The target was a PemK/MazF family toxin from a bacterial type II toxin-antitoxin system.

Target sequence: MKRGDIALVAGGVYARKPRPALIIQADVFEGTESVTVCPFTTTMVDAPLLRFQVTAEDDNGLTENSSLMVDKLTTVRRQNLREVIGRLSPHQIVEVERRLMVFLGLAD

Starting binder sequence: SKEQKKAFLQTLASIYGLFSRNGVFEKDPEKKKKFLELMKKAVKSKEGVKELEAFMLNELAGELPEADFKELKELIKALKASV

Predicted structure:
């Protein structure tokens, strides 16, 4: 699993049913087993600095048009990552990073 | 450097995610607001990094299970190394 992959996450504290999340960092250090992700939602909110809209298509594996929730970034344990269902394009990954920088107050 | 800033940002995101996973920010939105404010300071100065660390250890870390507290300490070490 690598940055930009979309994987289903199930179990643990955060989600009972499998739900898609974007991998924004893969943690491969032996001392930690957590992976940093941003979840998707089909609930649409007009918050373009905190949300990134993604149209469902074969390459990303989403079944419905979805909104990536940058403000809901979290970590999940690697054992709770299921299969990779797709990935974002390189351009989309850059746009997500920009929104993450805005969210964290690091844009300029 | 650009690589140091990228590592710093990724470490901040991981720390945010660890507290979010444990419901710290959902339970107390004022702590979320202060955490975000202190992250902005931490990007701008070494003094901001110290202030953020103190806030995390004094005000937020008590909400974490032992394994996640251990992970937080590793992330703080990585954050300081990327400054």

All structures and effects on binding described here were computed, not measured.

The first variant changed the binder's lysine 5 to leucine and aspartate 68 to tyrosine. Lys5 had no lasting contact with the target, whereas Asp68, on helix 4, formed a salt bridge with target Arg77. The variant was predicted to bind far worse than the starting design, which served as the reference. No reliable bound structure emerged. Loss of the charge pair was a plausible cause, but the two edits could not be separated.

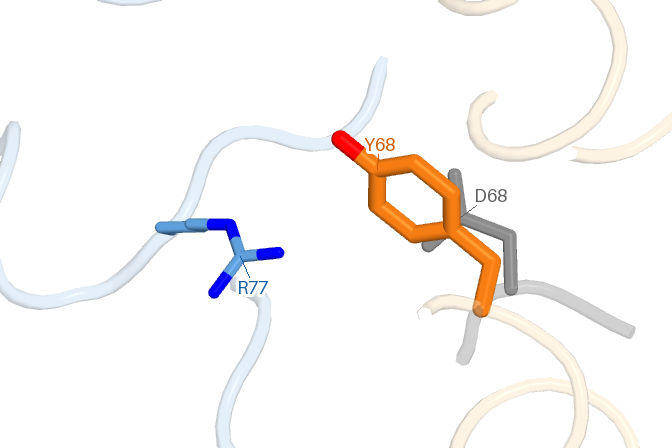
Aspartate 68 to tyrosine beside target Arg77, with the old side chain in gray, the new one in orange and the target in blue. In every panel, a dashed line is a polar contact in that particular model; the description keeps to bonds found in a majority of the models.

On binder helix 1, alanine 13 to serine was combined with glycine 17 to methionine. Ala13 grazed target Thr36 and Leu73, and the Gly17 backbone hydrogen-bonded to target Thr74 and Thr75. Together the edits were predicted to diminish binding sharply. The binder could not be placed with confidence, perhaps because such a close backbone approach left no room for methionine.

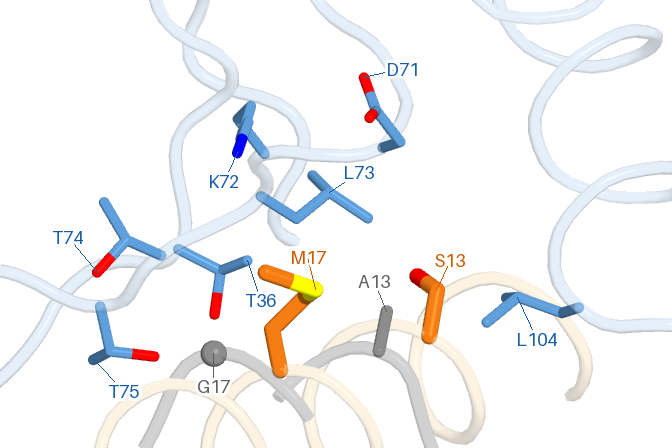
Glycine 17 to methionine and alanine 13 to serine, with target Thr36, Asp71, Lys72, Leu73, Thr74, Thr75 and Leu104.

The next variant changed valine 43 to tyrosine and glutamate 71 to aspartate. Val43, on helix 2, rested against target Leu106, and Glu71, on helix 4, hydrogen-bonded to target Ser34. This variant was predicted to bind far better and became the reference. Tyr43 reached both Met101 and Leu106 of the target, while Asp71 lay against target Thr32 and Glu33 and bonded to the backbone of Glu33 and Ser34. Elsewhere, binder Lys6 gained a salt bridge to target Glu97 and binder Ala67 met Glu33, although Gly17 and Ser20 lost bonds to the target backbone. Broader hydrophobic coverage and a closer-fitting carboxylate may both have contributed.

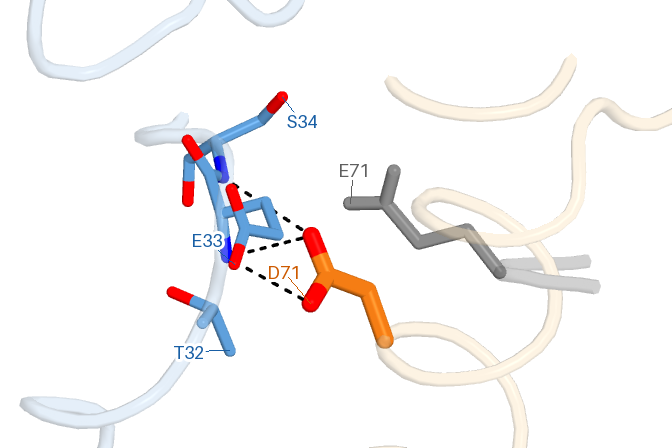
Glutamate 71 to aspartate, with target Thr32, Glu33 and Ser34.

With Tyr43 and Asp71 in place, aspartate 68 to serine replaced the salt-bridge partner of target Arg77. The result was predicted to bind much worse. Ser68 made no persistent contact with the target, and neighboring Ala67 lost touch with target Glu33. A short, neutral hydroxyl apparently could not substitute for a carboxylate opposite arginine.

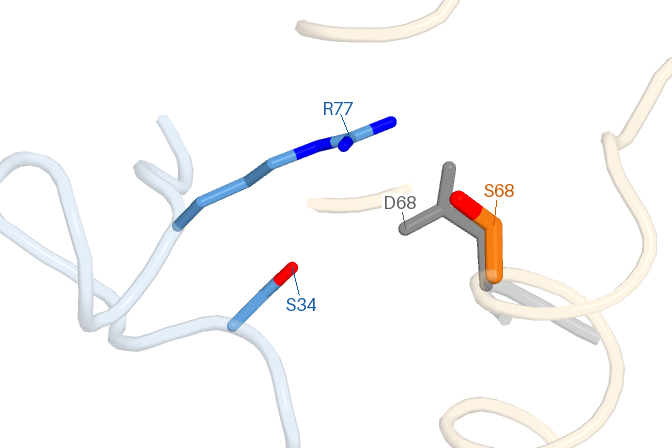
Aspartate 68 to serine, near target Ser34 and Arg77.

Serine 14 to asparagine altered a helix 1 residue that hydrogen-bonded to target Thr36. The edit was predicted to diminish binding greatly. Asn14 kept that bond and also touched target Gln25, but binder Ala67 and Glu74 parted from target Glu33 and Phe29, respectively. Accommodating the larger amide may have disturbed the seating of helix 4.

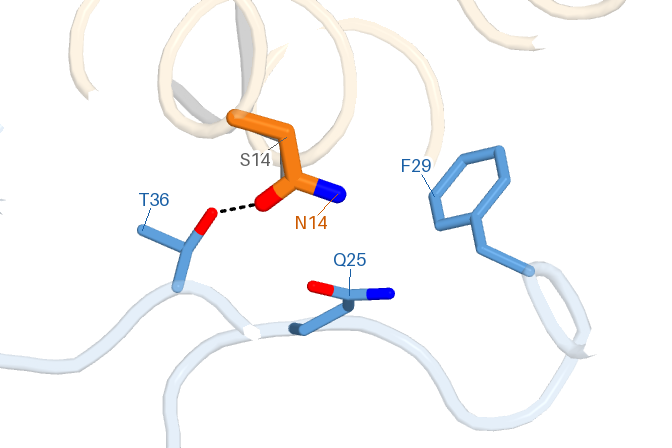
Serine 14 to asparagine, among target Gln25, Phe29 and Thr36.

Further along helix 1 came arginine 21 to histidine. Arg21 hydrogen-bonded to target Ser34 and Thr75, with its positive charge close to that of target Arg77. This edit was predicted to boost binding and was carried into the reference. His21 lay against Thr75 and bonded to its backbone, and binder Ser20 recovered its bond to the backbone of target Leu73. A compact, largely neutral imidazole probably relieved charge repulsion while preserving a polar contact.

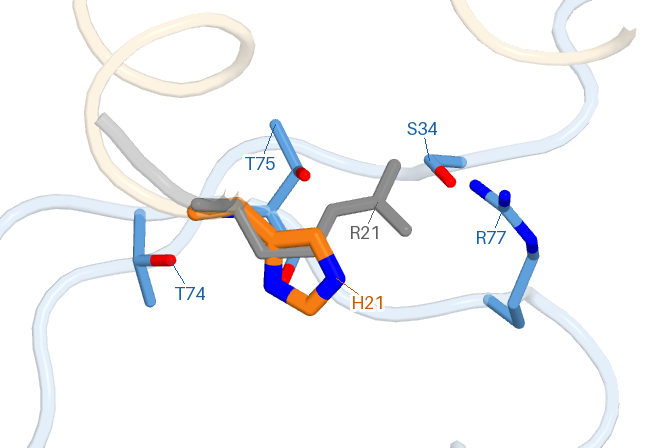
Arginine 21 to histidine, with target Ser34, Thr74, Thr75 and Arg77.

Glycine 17 to asparagine was then paired with glutamate 74 to isoleucine. In the reference, Gly17 skimmed target Leu73, Thr74 and Thr75, and Glu74 leaned on target Phe29 from helix 4. The variant was predicted to bind far worse. Its bound arrangement was too uncertain to interpret. As with methionine, crowding at position 17 was a reasonable suspicion, though again a second edit was present.

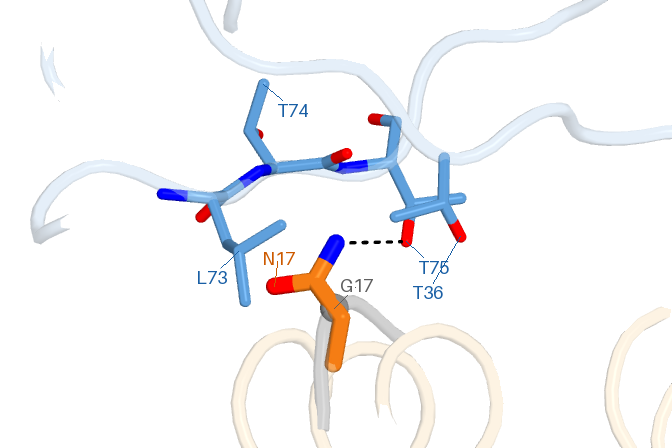
Glycine 17 to asparagine, facing target Thr36, Leu73, Thr74 and Thr75.

Another variant carried leucine 9 to asparagine and histidine 21 to leucine, both on helix 1. Leu9 contacted target Met101, while His21 touched target Thr75 and bonded to its backbone. The pair was predicted to diminish binding severely, and no dependable complex was obtained. One edit put a polar amide at a hydrophobic contact and the other removed a hydrogen-bonding side chain, so either could have been responsible.

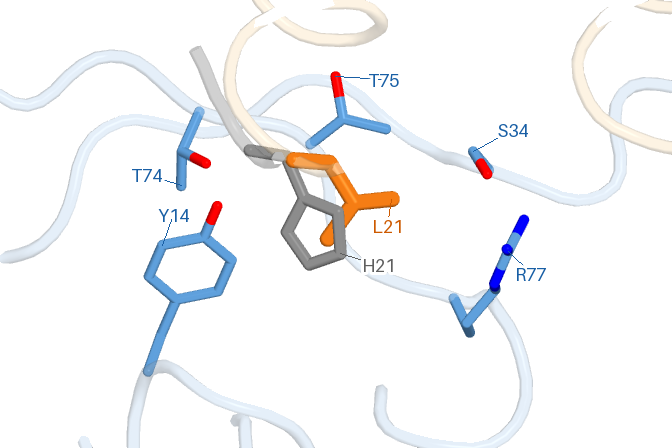
Histidine 21 to leucine, with target Tyr14, Ser34, Thr74, Thr75 and Arg77.

Tyrosine 43 to phenylalanine came together with proline 65 to serine. Tyr43 sat against target Leu106, and Pro65, in a binder loop, only brushed target Arg77. This combination was predicted to bind much worse. Phe43 nevertheless covered target Met101 and Leu106, and Ser65 hydrogen-bonded to Arg77, so the local contacts did not explain the result. Binder Ala67 and Glu74 lost their target contacts, possibly because removing proline loosened the approach to helix 4.

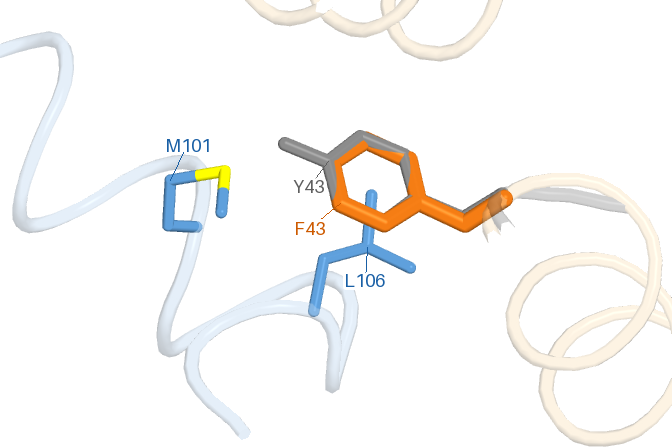
Tyrosine 43 to phenylalanine, beside target Met101 and Leu106.

Next, alanine 13 to leucine accompanied aspartate 71 to leucine. Ala13 made glancing contact with target Thr36, Leu73 and Leu104, while Asp71 engaged the target segment from Thr32 to Ser34. The edits were predicted to diminish binding markedly. Leu13 settled against Leu73 and Leu104, but Leu71 scarcely reached Ser34, and the salt bridge from binder Lys6 disappeared. Losing the hydrogen bonds of Asp71 may have outweighed any hydrophobic gain, although strain from Leu13 could not be excluded.

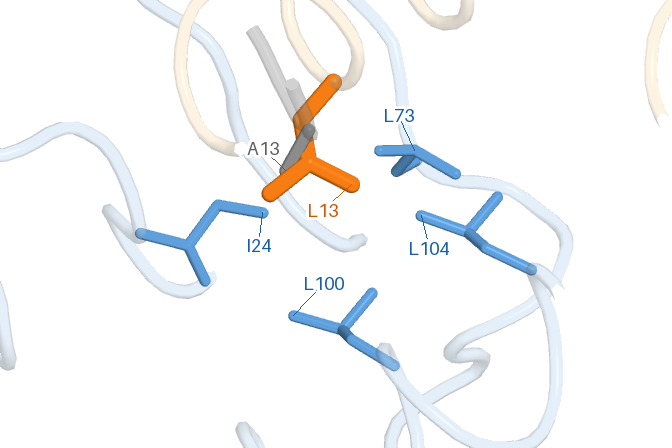
Alanine 13 to leucine, among target Ile24, Leu73, Leu100 and Leu104.

On its own, aspartate 71 to glutamate restored the starting residue where Asp71 bonded to the backbone of target Glu33 and Ser34. The variant was predicted to bind far worse than the reference. Glu71 touched target Thr32 and hydrogen-bonded to Ser34, but the backbone bonds were gone, as were the contacts of binder Ala67 and Glu74. Since the charge was unchanged, length was the likely cause: an extra methylene seemed to misalign the carboxylate with the target backbone.

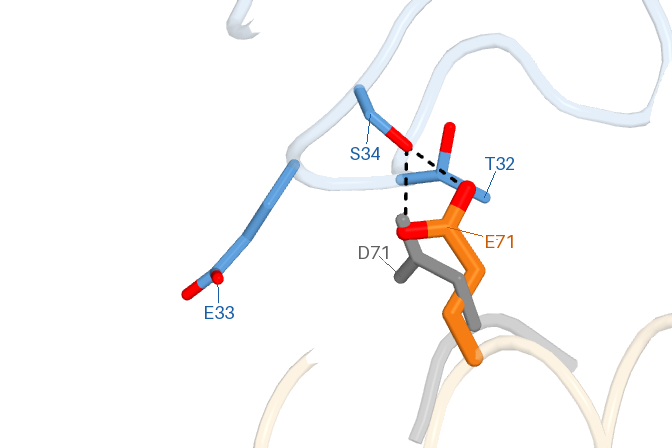
Aspartate 71 to glutamate, with target Thr32, Glu33 and Ser34.

Aspartate 68 to tyrosine was next made alone, again replacing the acid paired with target Arg77. It was predicted to diminish binding greatly. Tyr68 lay against target Ser34 and Arg77 without a salt bridge, and binder Ser20, Leu36 and Ala67 lost contacts. Taken with the serine variant, this suggested that the position depended on negative charge, which aromatic packing did not replace.

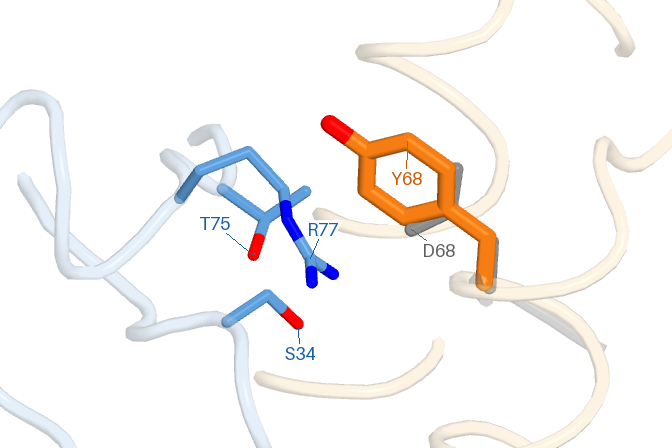
Aspartate 68 to tyrosine, near target Ser34, Thr75 and Arg77.

Serine 14 to glutamine placed a longer amide at the site that hydrogen-bonded to target Thr36. This variant was predicted to bind much worse. Gln14 touched target Gln25, Phe29 and Thr36 and exchanged the original bond for one to the backbone of target Ala26. Meanwhile, binder Ser20 lost its hydrogen bond, and Ala67 and Asp71 no longer packed against target Glu33. The added local contacts appeared to come at the expense of the wider fit.

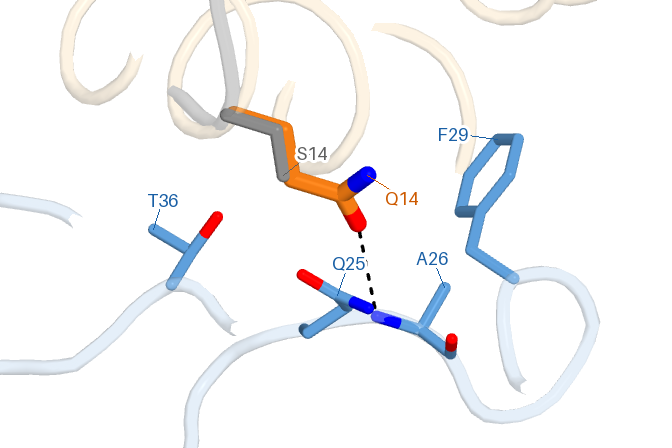
Serine 14 to glutamine, with target Gln25, Ala26, Phe29 and Thr36.

At the same site opposite target Thr36, serine 14 to tyrosine introduced an aromatic ring. The variant was predicted to bind worse, though by less than the two amides. Tyr14 hydrogen-bonded to target Gln25, Thr32 and Ser34, and its packing extended to target Phe29 and Thr75. However, the Thr36 bond was lost, along with packing by binder His21 and Glu74. The new contacts may have partly offset the cost of fitting a larger residue.

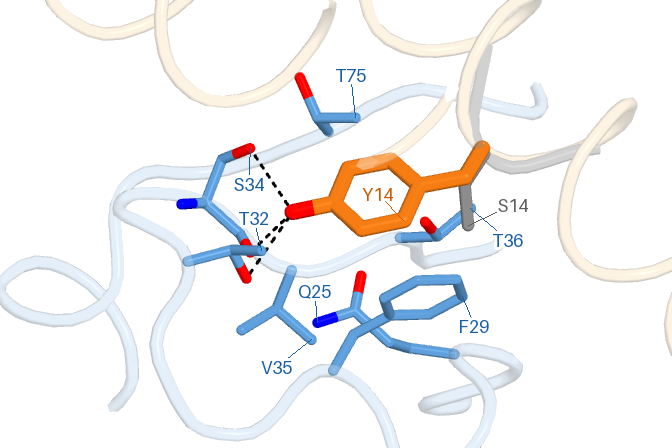
Serine 14 to tyrosine, among target Gln25, Phe29, Thr32, Ser34, Val35, Thr36 and Thr75.

Leucine 75 to phenylalanine changed a helix 4 residue that rested on target Phe29. The edit was predicted to boost binding, and the variant became the reference. Phe75 retained the Phe29 contact and extended to target Thr32, although binder Ser20 and Leu36 lost contacts elsewhere. The broader ring probably covered this target loop more fully and offered Phe29 an aromatic partner.

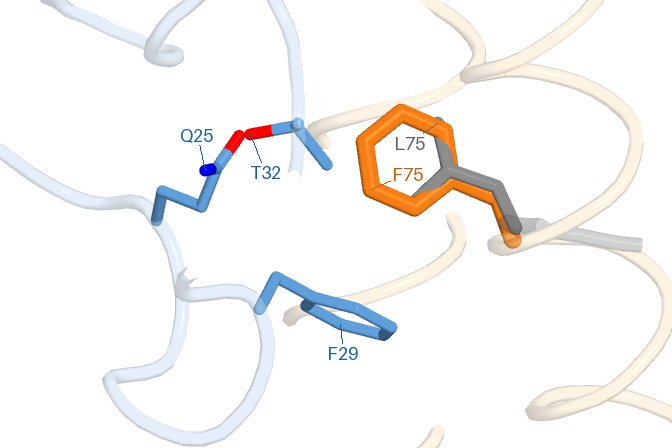
Leucine 75 to phenylalanine, beside target Gln25, Phe29 and Thr32.

From that reference, phenylalanine 75 to alanine exchanged the ring lying on target Phe29 and Thr32 for a methyl group. The resulting binder was predicted to bind far worse. Ala75 still touched Phe29 but not Thr32, and binder Ala67 and Asp71 lost their packing against target Glu33. New contacts along helix 1 did not compensate, which supported a role for hydrophobic bulk at position 75.

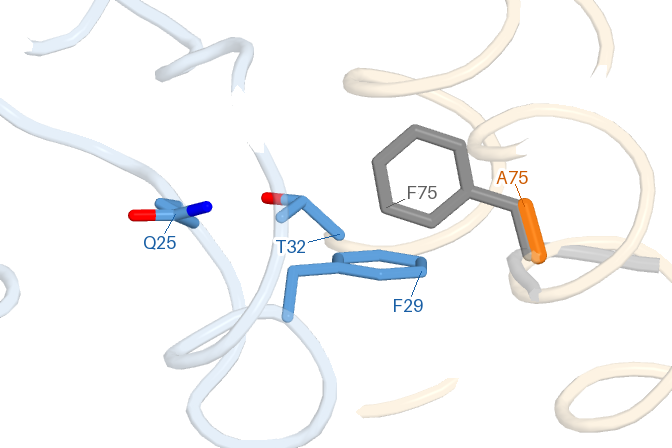
Phenylalanine 75 to alanine, beside target Gln25, Phe29 and Thr32.

Glutamine 10 to glutamate was combined with aspartate 71 to proline. Gln10, on helix 1, contacted target Arg3 and Ala26, and Asp71 bonded to the backbone of target Glu33 and Ser34. These edits were predicted to diminish binding sharply. Glu10 gained a salt bridge with Arg3 but also lay near the like charge of target Glu97. Pro71 hardly met Ser34, and binder Phe75 lost target Thr32. Proline could not reproduce the aspartate's bonds and may have distorted helix 4, although neither edit was tested alone.

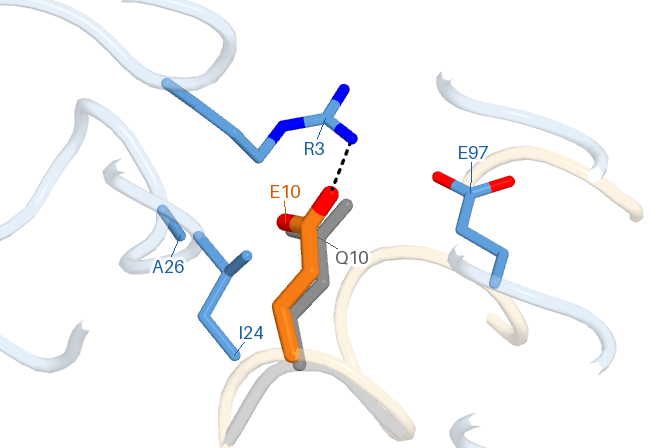
Glutamine 10 to glutamate, with target Arg3, Ile24, Ala26 and Glu97.

The best design overall carried arginine 21 to histidine, valine 43 to tyrosine, glutamate 71 to aspartate and leucine 75 to phenylalanine. It was predicted to bind far better than the starting design, with a confidently modelled interface.

Final binder sequence: SKEQKKAFLQTLASIYGLFSHNGVFEKDPEKKKKFLELMKKAYKSKEGVKELEAFMLNELAGELPEADFKDLKEFIKALKASV

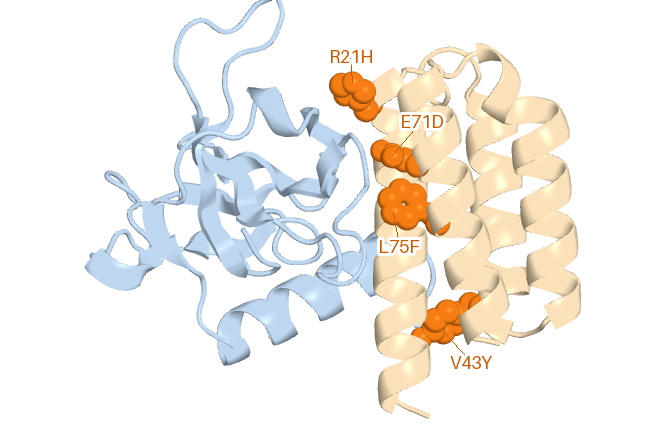
The whole final complex, with the target in pale blue, the binder in pale orange and the side chains that differ from the start as orange spheres.

For this target, the predictions favored a helix 4 with two well-placed acids and an aromatic ring. Binder Asp68 paired with target Arg77, the short side chain of Asp71 bonded to the backbone of target Glu33 and Ser34, and Phe75 covered target Phe29 and Thr32. On helix 1, they favored a small serine at position 14 opposite target Thr36, and histidine over arginine at position 21 beside target Thr75. Binder Leu9, Tyr16, Met39 and Tyr43 covered the hydrophobic surface formed by target Leu73, Met101, Phe103, Leu104 and Leu106, although their individual contributions were not isolated.

The predictions disfavored neutralizing binder position 68, lengthening the acid at 71, enlarging 14 or shrinking 75. Replacing Gly17, Ala13, Leu9 or Pro65 also appeared risky, on the weaker evidence of paired edits. Extra contacts at one site were a poor guide to predicted binding, particularly when helix 4 lost its fit against the target loop from Phe29 to Glu33.